Q: What is the target?

A: CutA, a bacterial divalent-cation tolerance protein.

Q: Here is its sequence: MKAVTLYITCSDETEARAIGKQLLTERLVACINILPAIQSLYWWNDEIQDDSETAFFAKTTEDKVDQIIKRIGELHSYDCPCVVALPIEKGNPAFLDWIVEQTKN

And here is the starting nanobody: EVQLQASGGGFVQPGGSLRLSCAASGYTDDINAIGWFRQAPGKEREFVSAISWVEFTLTYYADSVKGRFTISRDNSKNTVYLQMNSLRAEDTATYYCAPAKLRGKTFRAGDEAYWGQGTQVTVSS

Where do they meet?

A: Numbering each chain sequentially, the site covers the target's helical residues around A18 and L75, its loops at S11 and H76 to D79, and strands carrying Y42, W44, D51 and E53. The nanobody's CDR2 lies against the helices, CDR1 meets the H76 to D79 loop, and CDR3 reaches the strands. Every structure and binding outcome here is a computed prediction, with nothing measured.

Q: The first mutation is R108M, in the nanobody's CDR3, where the arginine rests against target W44. What happens?

A: Predicted affinity is about the same. The methionine finds no lasting contact and the pose shifts, so the W44 contact seems dispensable. The starting nanobody remains the best design so far.

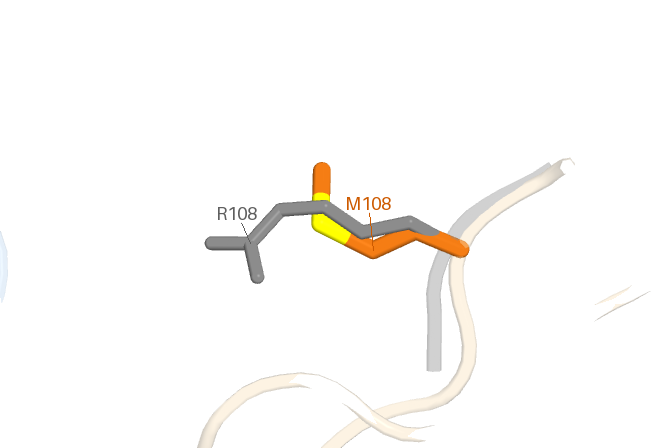
R108M, with the old binder laid onto the new pose, shows the old side chain in gray and the new in orange, with no target residue (otherwise blue) near enough to draw. Throughout, dashed lines are the polar contacts of just the one model drawn; the text follows the consensus of the predictions, so the two can differ.

Q: What about E55M with G104N? In CDR2, E55 forms a salt bridge with target R71 and touches L75; in CDR3, G104's backbone hydrogen-bonds to target Y78.

A: Predicted affinity is much lower, and the complex has no reliable structure. Methionine cannot make the salt bridge, which may matter, but the two effects cannot be separated.

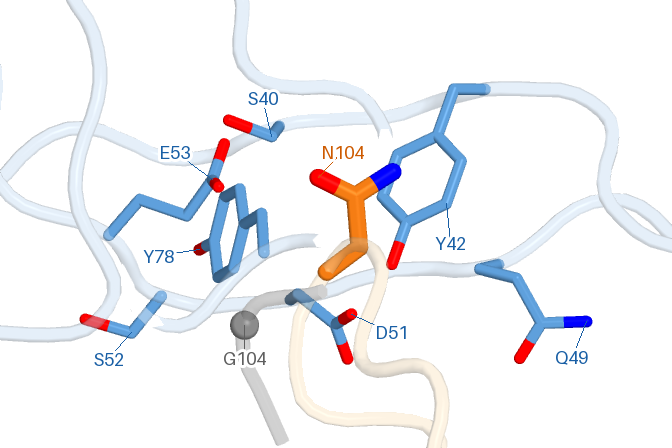
G104N is laid onto the earlier pose, near target Y42, D51, E53 and Y78.

Q: Take L58R, R103E and R108E. L58, in CDR2, touches target T14 and E15. R103, in CDR3, lies against target Y42 and Y78, its backbone bonding to Y42, while R108 touches W44.

A: This gives much lower predicted affinity and an uncertain placement. Two new glutamates face a region containing the target's acidic D51, E53 and D79, so repulsion is plausible.

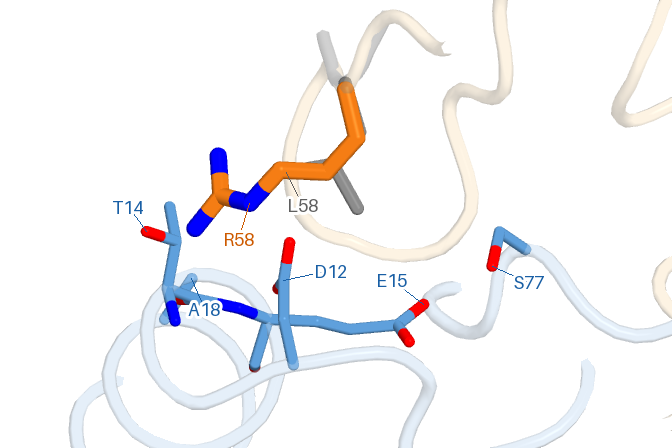
L58R is laid onto the earlier pose, near target T14, E15 and A18.

Q: And R103W alone, replacing the arginine beside target Y42 and Y78?

A: Predicted affinity is lower, with no dependable pose. Aromatic neighbors might seem to invite tryptophan, but the position may need arginine's flexibility or its charge.

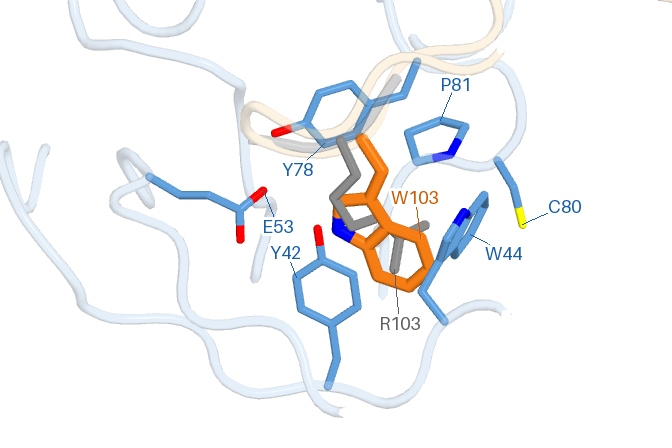
R103W is shown with target Y42, W44, E53 and Y78.

Q: How does L58F with R103G fare? These replace the leucine at target T14 and E15 and that same arginine.

A: Much lower predicted affinity, without a clear binding arrangement. Glycine removes the side chain that met the tyrosines, which fits a preference for arginine here, though the bulkier phenylalanine could also contribute.

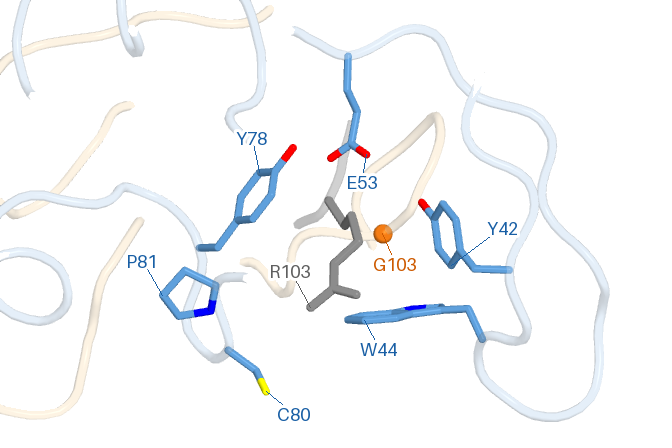
R103G is laid onto the earlier pose, near target Y42, W44 and Y78.

Q: Consider F56N with L102R. In CDR2, F56 nestles among target A18, I19, Q22 and L75; in CDR3, L102 touches target S77 and Y78.

A: The pair has lower predicted affinity and no trustworthy pose. A small polar asparagine probably covers that largely hydrophobic patch poorly, although this design cannot apportion the loss.

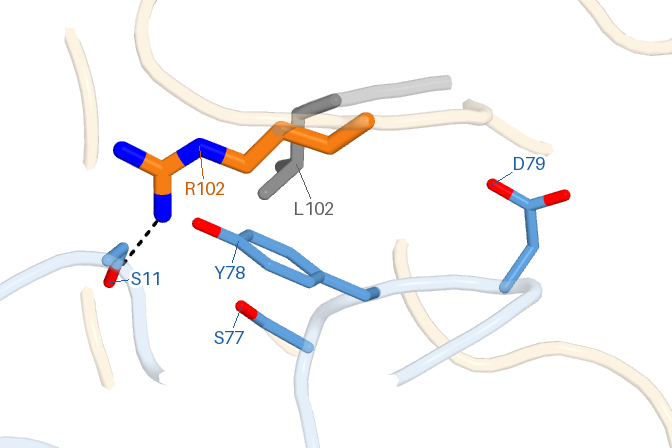
L102R is shown with target S11, S77, Y78 and D79.

Q: What of N32K with G104P? N32, in CDR1, bonds to the backbone of target H76 and Y78 and touches S77 to D79. G104 has its backbone bond to Y78.

A: Predicted affinity comes out lower, and the placement is unresolved. Proline restricts the backbone and lacks an amide hydrogen, so it could disturb CDR3. The lysine's own effect is unknown.

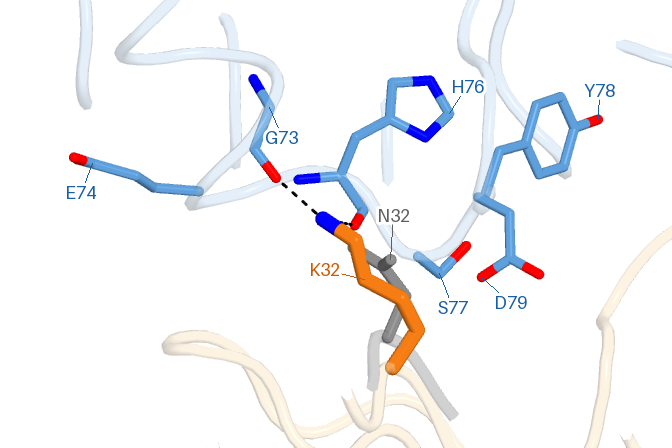
N32K is shown with target G73, E74 and H76 to D79.

Q: And N32V with K105R? N32 holds that same target loop, while K105, in CDR3, bonds through its backbone to target D51.

A: Here predicted affinity is lower, with no firm pose. Valine's side chain cannot hydrogen-bond to the loop, a possible cost, though the arginine may share responsibility.

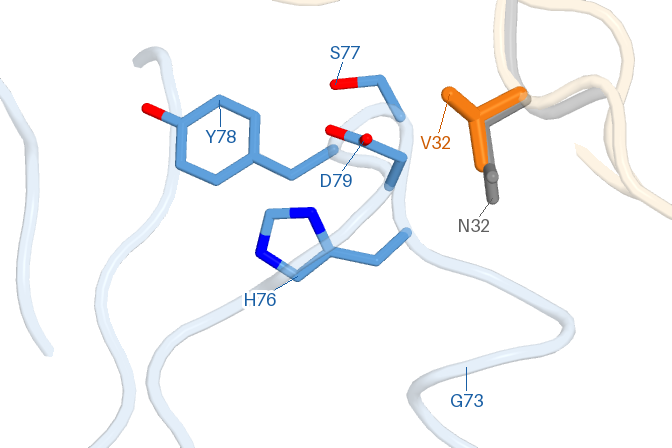
N32V is laid onto the earlier pose, near target H76 to D79.

Q: The nanobody's S52, in CDR2, only grazes target S77. What does S52P do?

A: Predicted affinity is much lower, and no pose is convincing. So faint a contact hardly explains that; proline may distort the backbone supporting CDR2. The start is still the best design so far.

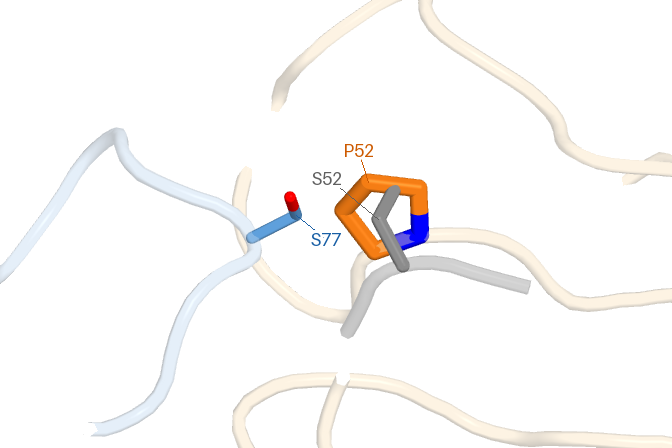
S52P is shown beside target S77.

Q: What about K101R with L102R, both in CDR3? K101 touches target D79, and L102 touches S77 and Y78.

A: Predicted affinity is much higher, making this the best design so far. In a shifted pose, R101 keeps the D79 contact and bonds to the backbone of target G73, H76 and Y78. R102 keeps leucine's contacts, reaches target S11, hydrogen-bonds to S77, and pairs backbone to backbone with S77 and D79. This loop's exposed polar groups probably suit long hydrogen-bond donors. L102R also appeared alongside F56N, so its partner mutation evidently matters.

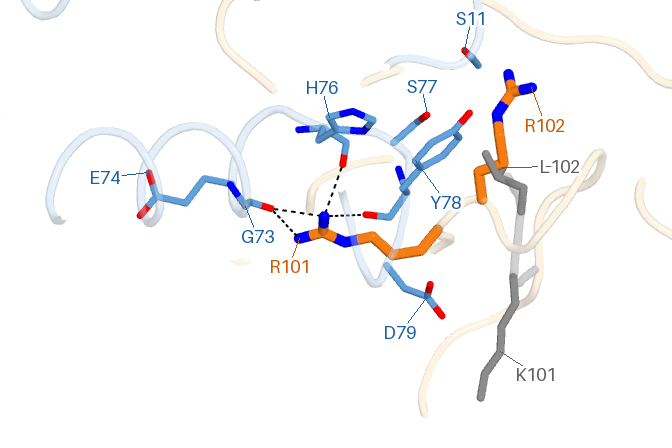
L102R and K101R are shown with target S11, G73 and H76 to D79.

Q: On that background, what does E55D do? The glutamate now touches target Q22 and bridges to R71, with the like-charged E26 nearby.

A: It leaves predicted affinity much lower and the pose uncertain. Aspartate keeps the charge but is one carbon shorter, so in this setting it may struggle to reach target R71.

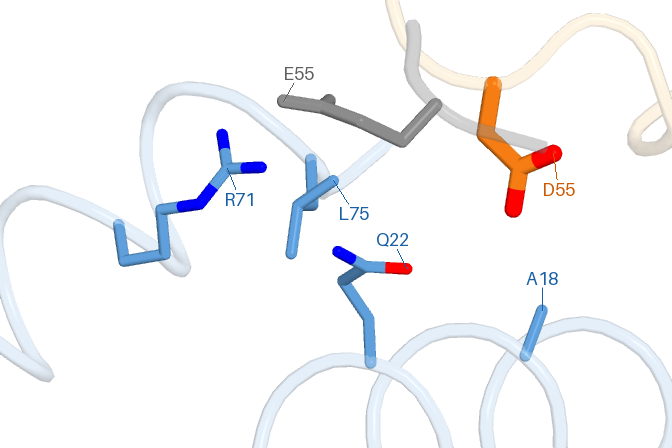
E55D is shown with target A18, Q22, R71 and L75.

Q: A33, in CDR1, has no regular contact with the target. How does A33M fare?

A: Predicted affinity is higher, and the mutation is carried forward. Methionine reaches target S77, perhaps filling spare room. Nearby, the nanobody's R102 switches a hydrogen bond from target S77 to S11, and its R108 gains a salt bridge with target D79, so the benefit may be partly indirect.

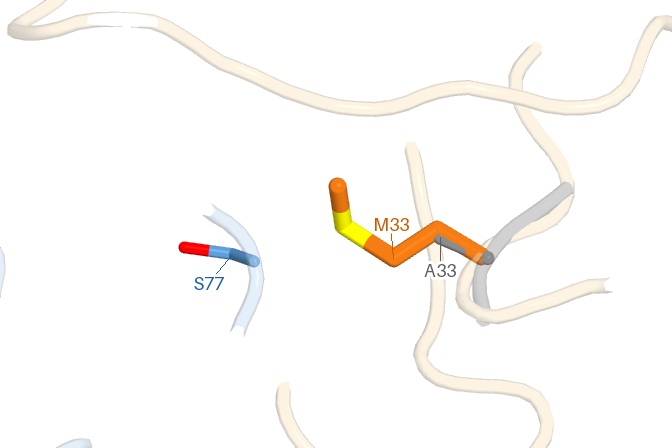
A33M is shown beside target S77.

Q: Take D29G with G104R. D29, in CDR1, makes no lasting contact, and G104 now just brushes target Y78.

A: With higher predicted affinity, this becomes the best design so far. R104 lies against target Y42 and Y78, hydrogen-bonds to Y42 and forms a salt bridge with E53, while G29 stays out of contact. Arginine plausibly suits this mix of rings and acids, though removing the aspartate's negative charge could also help.

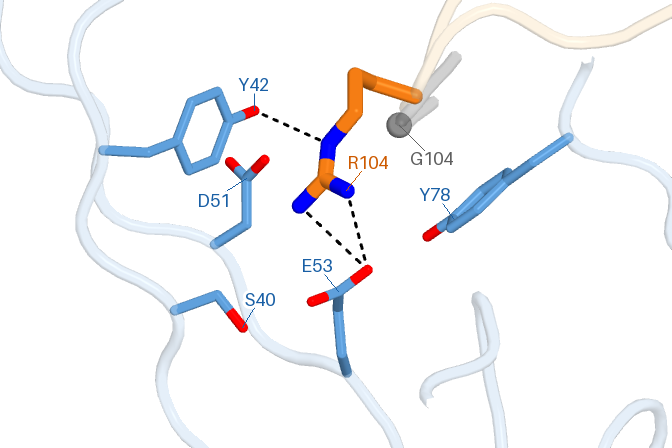
G104R is shown with target Y42, D51, E53 and Y78.

Q: What about F56L with R102K? F56 sits on target A18, I19 and L75. R102 bonds to target S11, pairs with the S77 and D79 backbone, and touches S77 and Y78.

A: Predicted affinity is much lower. Yet K102 makes the same contacts, and L56 keeps its predecessor's and adds target Q22, which the nanobody's E55 stops touching. The contacts do not explain so large a drop; the smaller side chains may simply fit less snugly.

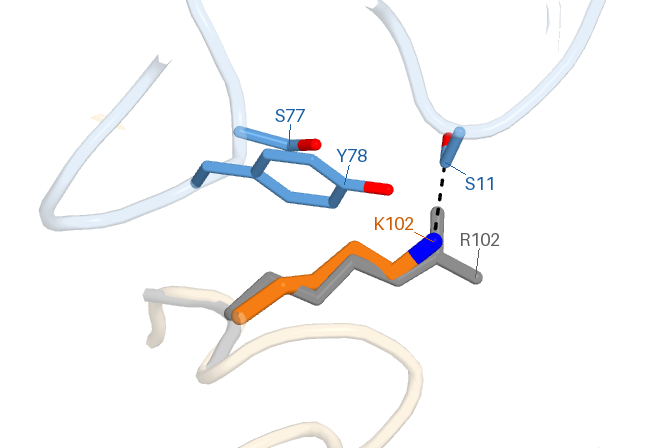
R102K is shown with target S11, S77 and Y78.

Q: Consider N32K, S52L and E55D together. N32 now bonds to the backbone of target E74, L75 and H76. The nanobody's S52 has no steady partner, and E55 touches target Q22 and bridges to R71, near E26.

A: The trio has higher predicted affinity and is the best design so far. K32 bonds to the backbone of target G73, E74 and H76, where a positive charge may suit the end of a helix. L52 touches target S77 as the nanobody's M33 loses that contact. D55 keeps the R71 bridge and adds target L75. E55D alone was costly on an earlier background, and N32K was in a pair that fared worse, so context seems to matter, and no single mutation can be credited.

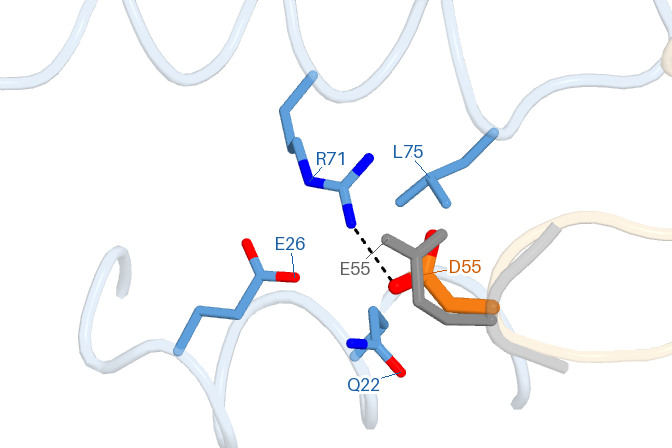
E55D is shown with target Q22, E26, R71 and L75.

Q: What of V54K, R102I and R104Y? V54, in CDR2, touches target L75. R102 bonds to target S11, S77 and D79, and R104 touches Y42 and bridges to E53.

A: Predicted affinity ends up much lower, with no credible pose. Isoleucine cannot make side-chain hydrogen bonds, tyrosine cannot form the salt bridge, and lysine puts a charge beside a leucine. Any of these could contribute.

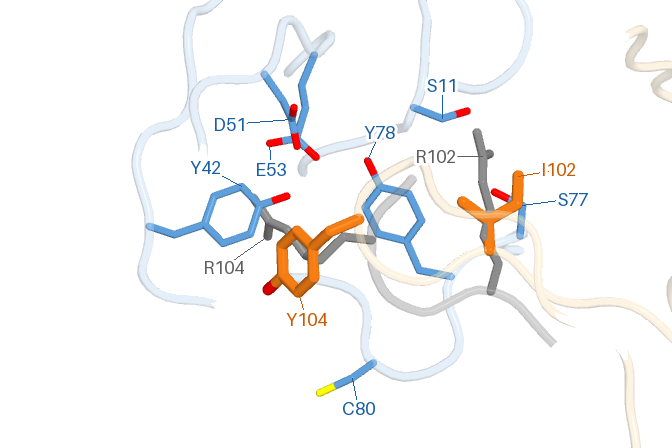
R102I and R104Y are shown with target S11, Y42, E53, S77 and Y78.

Q: And R108K, where the arginine now has no persistent target contact?

A: Predicted affinity is essentially unchanged. Lysine makes no steady contact either, consistent with a peripheral position, and the mutation is not kept.

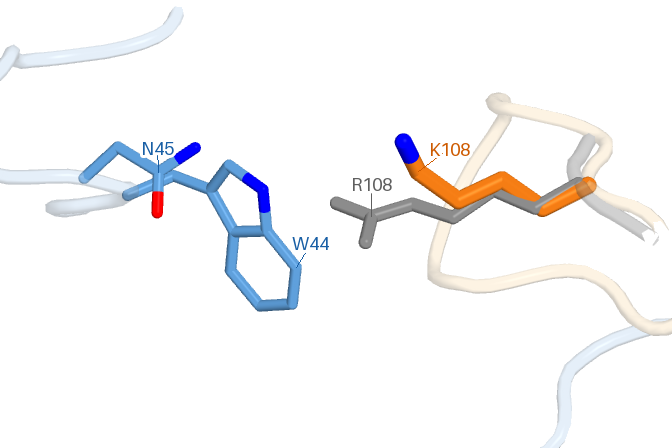
R108K is shown with target W44 and N45.

Q: Which design is best overall?

A: The one carrying D29G, N32K, A33M, S52L, E55D, K101R, L102R and G104R. Its predicted affinity is much higher than the start's, and its modelled interface is confident.

Its sequence is: EVQLQASGGGFVQPGGSLRLSCAASGYTGDIKMIGWFRQAPGKEREFVSAILWVDFTLTYYADSVKGRFTISRDNSKNTVYLQMNSLRAEDTATYYCAPARRRRKTFRAGDEAYWGQGTQVTVSS

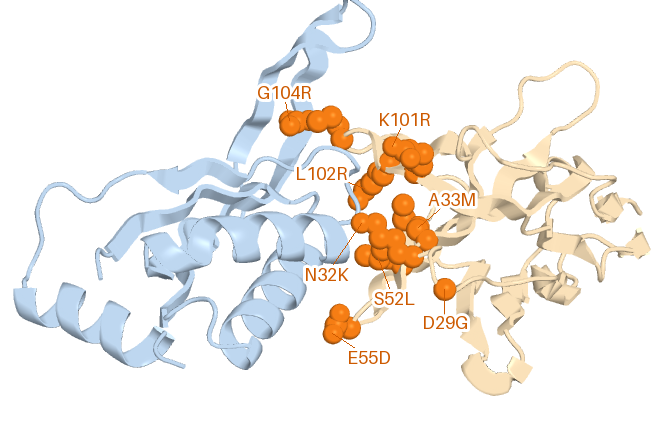
The whole final complex shows the target in pale blue and the binder in pale orange, with side chains that differ from the start as orange spheres.

Q: What does this target want from a binder?

A: The predictions favor a positively charged CDR3 rich in hydrogen-bond donors. In the best design, R102 grips target S11 and S77 to D79, R103 touches W44 and bridges to D79, R104 touches Y42 and bridges to E53, and K105 bonds to the target's backbone at S11 and S52. In CDR1, K32 supplies a donor for the target's backbone around G73 to H76.

In CDR2, they favor hydrophobic cover, with F56 on target A18, I19 and L75, V54 on L75, and L52 on S77. An acid at nanobody position 55 pairs with target R71, its preferred length depending on context. Position 108 tolerates methionine or lysine.

They argue against proline at nanobody position 52 and against replacing R103. With less certainty, since these mutations came in combinations, they also disfavor acids in CDR3, shrinking F56, and giving up arginine at 102 or 104.